# Substitutions in a minibinder against gamma-glutamylcyclotransferase

The target was gamma-glutamylcyclotransferase from Burkholderiales, or possibly one domain of it.

Target sequence: MFSSSTLRRGEANDINRLQPAPRYLGQARIGGVLYDLGPYPGLVLGGAEPVLGEVYAIAPELERQLDVIEEVAPVPSGEYARRHVELVLDGRPLRCLVYEIDPARVRGRPRITTGDWLQRR

Starting binder sequence: MKKFKELKSKYIKDENVKFGIAEDEDGEEWFFWVDEDGNEYYIPLSNMSDKAAKRYLKLIEKQ

This is the structural model for those sequences.
Amino acid sequence: MFSSSTLRRGEANDINRLQPAPRYLGQARIGGVLYDLGPYPGLVLGGAEPVLGEVYAIAPELERQLDVIEEVAPVPSGEYARRHVELVLDGRPLRCLVYEIDPARVRGRPRITTGDWLQRR
Amino acid sequence: MKKFKELKSKYIKDENVKFGIAEDEDGEEWFFWVDEDGNEYYIPLSNMSDKAAKRYLKLIEKQ
């Protein structure tokens, strides 16, 4: 899975505190736009602008927990949707789960022009 | 196999989903849900984000 958000190491919902533990694979960039929602960002996929994120190998049990944390299951909030993106990590192509925010939820919100939640200043 | 005691739950007919809070043998609280096929899933309540936990608890408390 790819995380550009509060699931990153050291952030509010750090994925590394969950069980079964994820395995960190590295950092990668994907095409999209990060928006600043205040306490958390929102990722909209597409385009040529890079978004930096962390890539993790996760067990199915952890994936189910992430779906609950992101409120896509069991009772969807409608804020995030499950997507899969293709990215390259250390020269290898990977297909990764990512949570995309509904574009309507970011209308009028500032963009994080660095493409990096941790460099939003 | 871990055993759970259901503490409270809610069924949402329009979503066809049951979810709630259960307690394990050690007294720890878990969020659980049952999908449309009857599969049961459990995660520790402490592993949820504050945002998600608050939302689901509000949904359970509403009548």

All structures and substitution effects were inferred from computational predictions rather than measured.

## 1. I43V/A52M

The binder substitutions I43V/A52M were disfavored by the calculation, and the starting design remained the baseline. Binder Ile43 had packed against target Gln65 and Val68, and Ala52, in the binder's helix, against target Ile69 and Glu71. The variant could not be placed reliably, leaving lost packing and added bulk as possible causes.

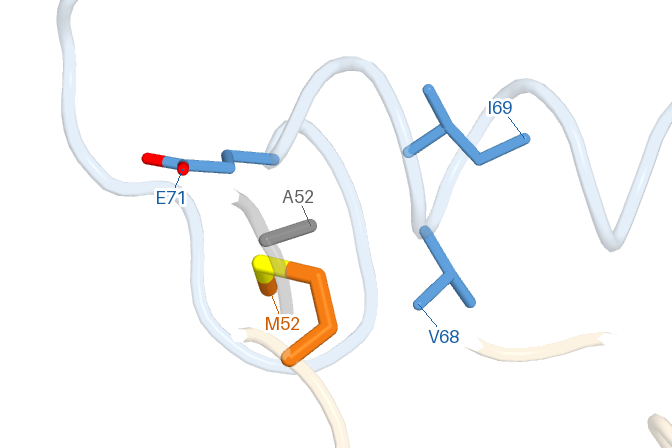
A52M is shown with target Val68, Ile69 and Glu71 (old side chain gray, new side chain orange, target residues blue). The close-ups each come from a single predicted structure, whose polar contacts are dashed; the discussion ignores those that don't recur across predictions.

## 2. I43D/Y56P

I43D/Y56P was predicted to destabilize the complex. Binder Tyr56 had hydrogen-bonded to the backbone of target Ala73 and rested against the adjoining Pro74 and Val75. No dependable arrangement emerged. Proline may have disrupted the binder's helix, or aspartate may have been poorly suited to the nonpolar target Val68.

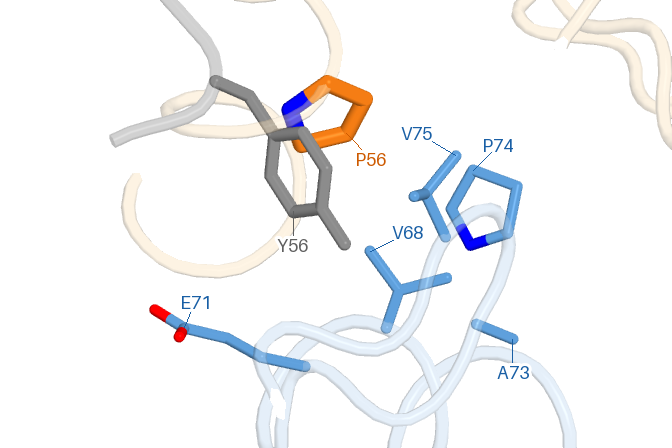
Y56P is shown with target Val68, Glu71, Ala73, Pro74 and Val75.

## 3. S49V

The calculation disfavored S49V. Ser49, in a binder loop, had only grazed target Asn13 and Ile69, and the variant's placement was uncertain. The contacts did not explain the result.

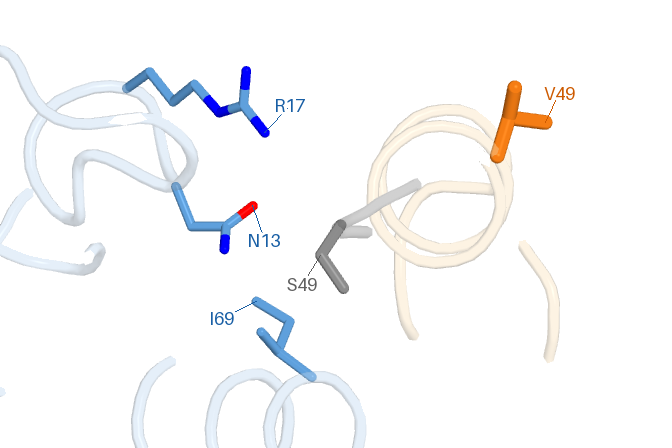
S49V is overlaid on the earlier design's pose, with target Asn13, Arg17 and Ile69.

## 4. W33E

W33E left predicted stability essentially unchanged and was not retained. Trp33, on the binder's third strand, had contacted target Val68 and Pro74. Glutamate kept the latter contact and formed a salt bridge with target Arg64, perhaps compensating for the lost aromatic packing.

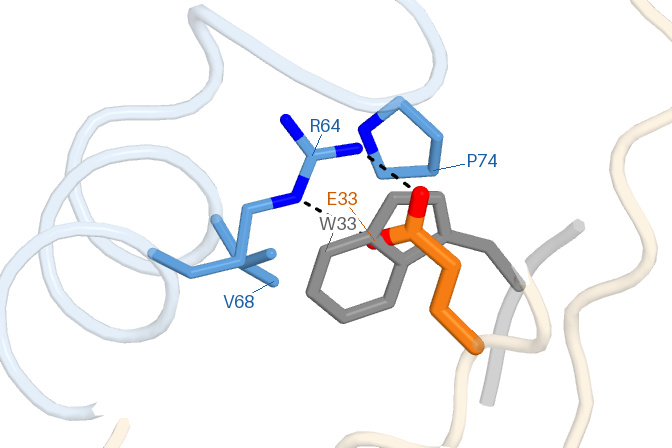
W33E is shown with target Arg64, Val68 and Pro74.

## 5. I12L/R55Y

I12L/R55Y was neither favored nor disfavored, so the baseline stood. On the binder's first strand, Leu12 met target Val75 as isoleucine had. In the binder's helix, Tyr55 replaced arginine's salt bridge to target Glu71 with packing and added a hydrogen bond to the backbone of target Ser77.

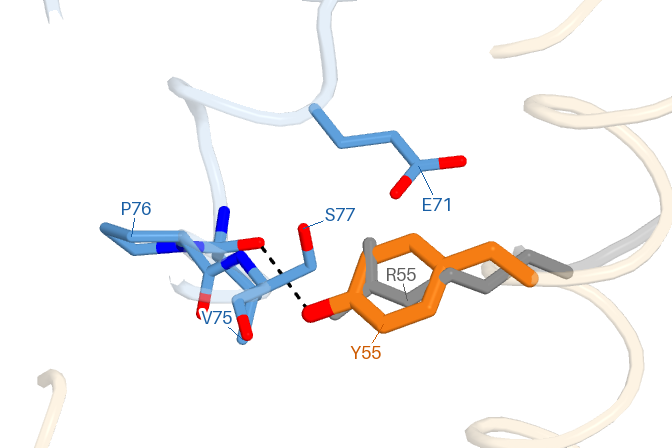
R55Y is shown with target Glu71, Val75, Pro76 and Ser77.

## 6. N47D

N47D was about neutral in the calculation and was not adopted. This binder loop residue still lay against target Leu18 but lost its hydrogen bond to target Gln65, suggesting that the bond contributed little.

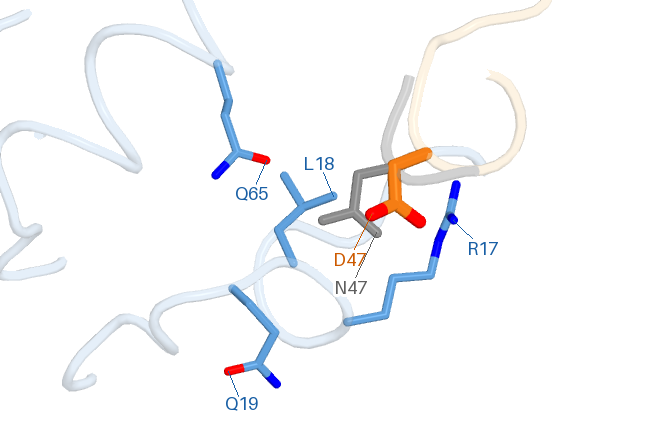
N47D is shown with target Arg17, Leu18, Gln19 and Gln65.

## 7. K51D/Y56H

K51D/Y56H was predicted to destabilize the complex greatly. Lys51, in the binder's helix, had packed against target Tyr40 and formed salt bridges with target Glu71 and Glu79. Aspartate could repel those carboxylates, while histidine might cover target Pro74 and Val75 less well than tyrosine. The design gave no reliable model, and the two effects could not be separated.

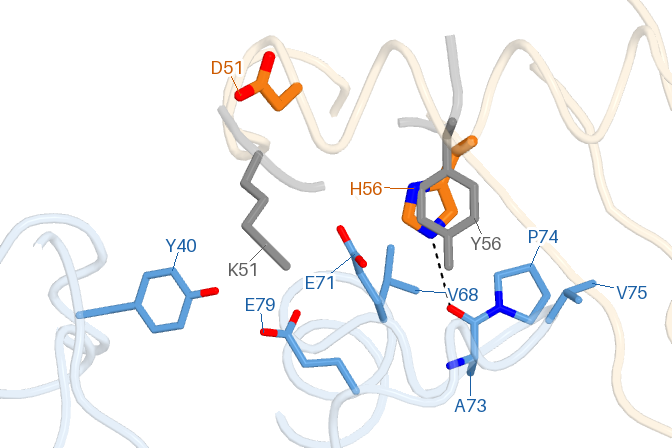
K51D/Y56H is shown with target Tyr40, Val68, Glu71, Ala73, Pro74, Val75 and Glu79.

## 8. R55Y

R55Y alone was favored by the calculation and became the baseline. Like arginine, binder Tyr55 hydrogen-bonded to the target backbone at Val75 and Pro76. It added a bond to the backbone of target Ser77 and packed against target Glu71, Val75 and Ser77, a fit that apparently outweighed the lost salt bridge. Comparison with design 5 suggested that I12L had offset the gain, although the contacts did not establish why.

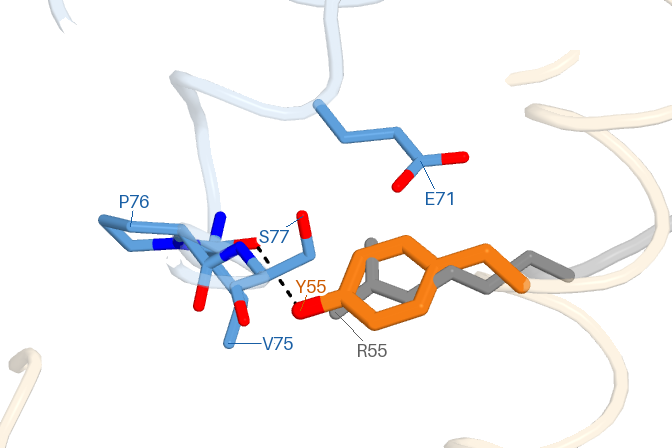
R55Y is shown with target Glu71, Val75, Pro76 and Ser77.

## 9. S46K

S46K made no appreciable difference to predicted stability and was set aside. Ser46, in a binder loop, had only brushed target Arg17, and lysine found no consistent partner, as might be expected at a peripheral position.

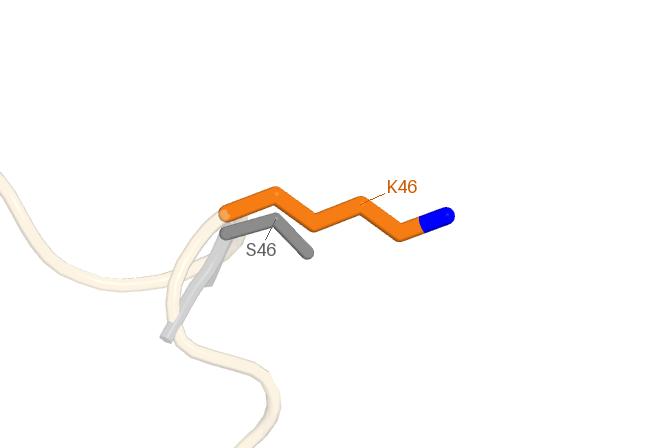
S46K is shown with no target residue close enough to be drawn.

## 10. I43S

The calculation disfavored I43S. On the binder's fourth strand, serine lost isoleucine's packing against target Val68 and scarcely reached target Gln65. New contacts elsewhere, including binder Met48 against target Val68, apparently did not make up for the missing nonpolar surface.

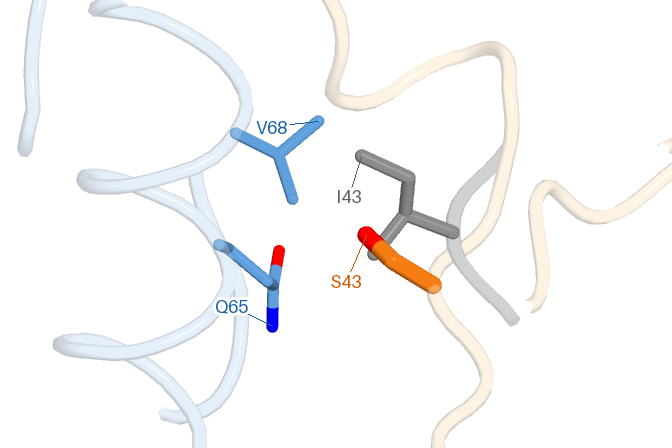
I43S is shown with target Gln65 and Val68.

## 11. Y56W

Y56W was predicted to stabilize the complex and joined R55Y in the baseline. Binder Tyr56 had contacted target Val68 and Pro74 and hydrogen-bonded to the backbone of target Ala73. Tryptophan bonded instead to the target backbone at Val68 and spread across target Val68, Glu71, Ala73, Pro74 and Val75. Its larger ring probably filled the space between the target's helix and loop better while still supplying a hydrogen-bond donor.

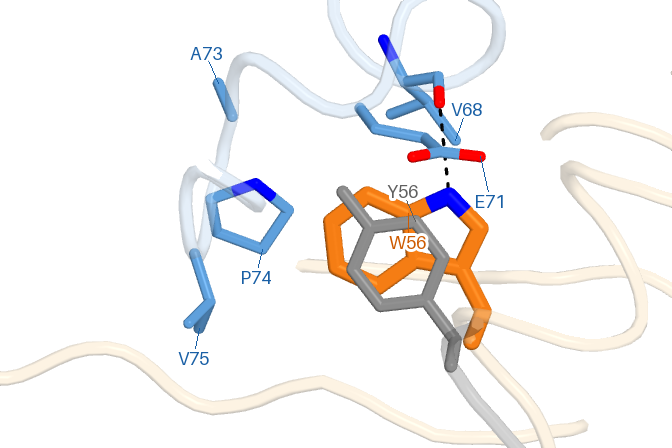
Y56W is shown with target Val68, Glu71, Ala73, Pro74 and Val75.

## 12. Y41F

Predicted stability was about the same with Y41F, and the baseline was kept. Either ring, on the binder's fourth strand, lay against target Arg64, so the hydroxyl appeared dispensable.

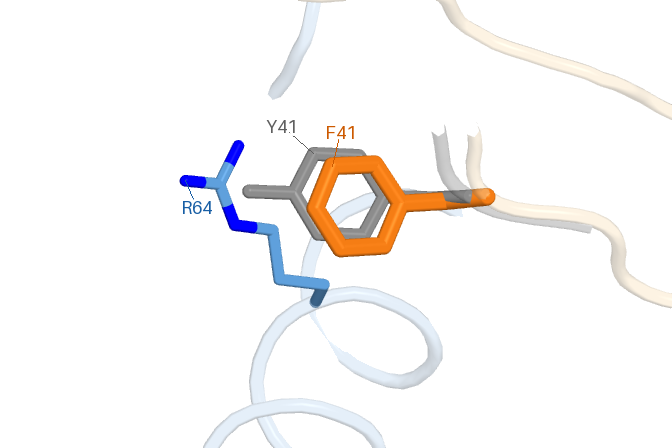
Y41F is shown with target Arg64.

## 13. F19D

F19D was strongly disfavored by the calculation. Phe19, on the binder's second strand, had covered target Pro74 and Val75. The variant had no well-defined placement, but bringing a carboxylate against these nonpolar residues would probably sacrifice packing and impose a desolvation cost.

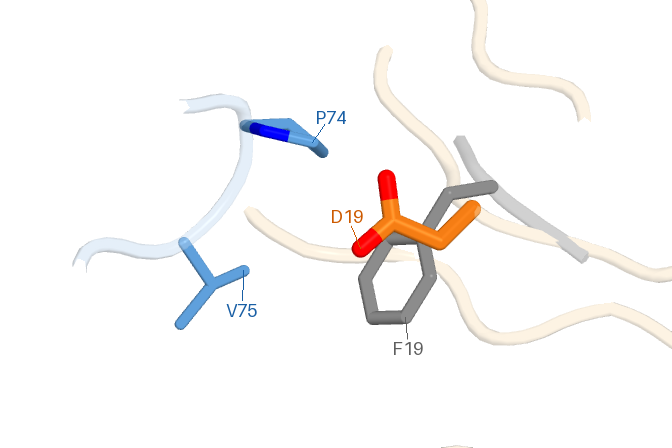
F19D is overlaid on the earlier design's pose, with target Pro74 and Val75.

## 14. Y41E/I43Y

Together, Y41E/I43Y were predicted to destabilize the complex. Binder Glu41 gained a salt bridge with target Arg64, and binder Tyr43 maintained contact with target Gln65 and Val68. However, binder Trp33 lost its contact with target Val68. Disturbed neighboring packing may have outweighed the new charge pair, although neither substitution was tested alone.

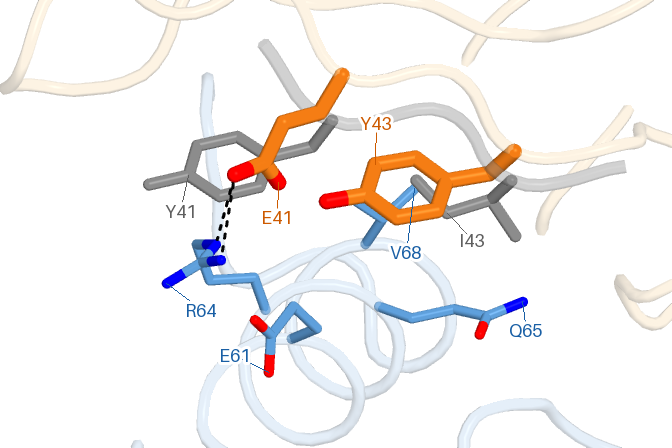
Y41E/I43Y is shown with target Glu61, Arg64, Gln65 and Val68.

## 15. A52K

A large destabilization was predicted for A52K. In the baseline, binder Ala52 made only glancing contact with target Ile69 and Glu71, and the variant could not be positioned with confidence. Despite the nearby negative charge, there may have been too little room for lysine.

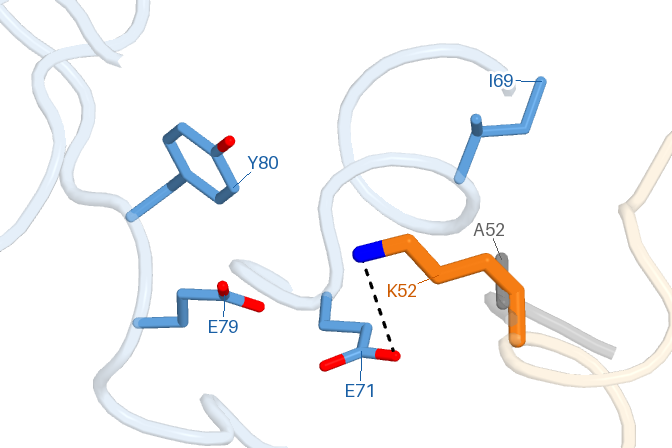
A52K is shown with target Ile69, Glu71, Glu79 and Tyr80.

## 16. F19I/M48L

The calculation strongly favored F19I/M48L, and both substitutions were retained. Met48, in a binder loop, had only skimmed target Asn13, Val68 and Ile69, whereas leucine packed against the latter two. Binder Ile19 made less contact with target Pro74 and Val75 than phenylalanine had, but binder Ile12 now reached target Val75, and binder Glu15 met target Val75 and Pro76. Either the leucine packing or this rearrangement could have contributed, and neither substitution could be credited alone.

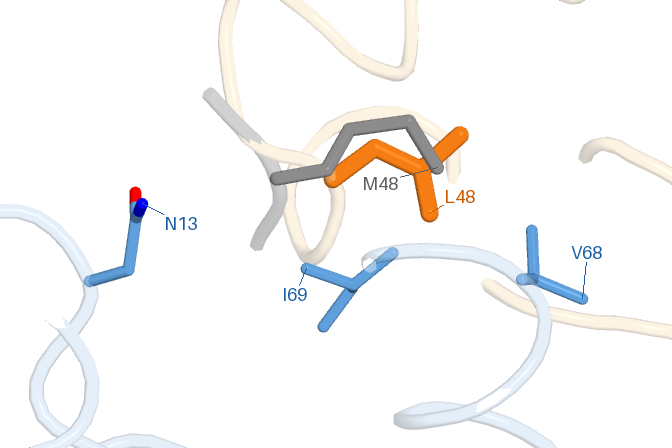
M48L is shown with target Asn13, Val68 and Ile69.

## Final design and interface preferences

The best design carried F19I/M48L/R55Y/Y56W. Its interface was modelled confidently, and the complex was predicted to be far more stable than the starting one.

Final binder sequence: MKKFKELKSKYIKDENVKIGIAEDEDGEEWFFWVDEDGNEYYIPLSNLSDKAAKYWLKLIEKQ

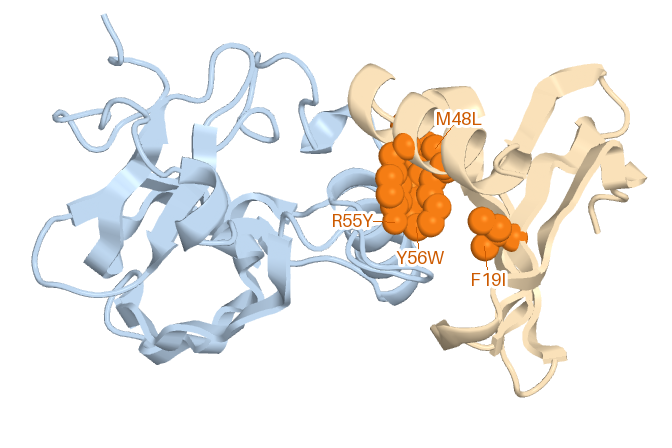
The final complex is shown with the target in pale blue, the binder in pale orange and side chains differing from the start as orange spheres.

The predictions favored nonpolar coverage of target Val68 and Ile69 in the helix and Pro74 and Val75 in the following loop. Binder Ile12, Val17, Phe31, Trp33, Leu48, Trp56 and Leu59 supplied most of it. The clearest individual gains came from aromatic residues that combined packing with hydrogen bonds to the target backbone, namely binder Tyr55 and Trp56.

The favored binder also had nonpolar residues at positions 19 and 43, a small residue at 52, and lysine at 51 opposite target Glu71 and Glu79. Binder positions 33, 41, 46 and 47 tolerated the single substitutions tried, without predicted benefit.

The calculations argued against binder Asp19, Ser43, Val49 and Lys52. Binder Asp51, Pro56 and His56 were also suspect, although each appeared only in a disfavored pair. Overall, the predictions favored close packing and backbone hydrogen bonds over additional salt bridges.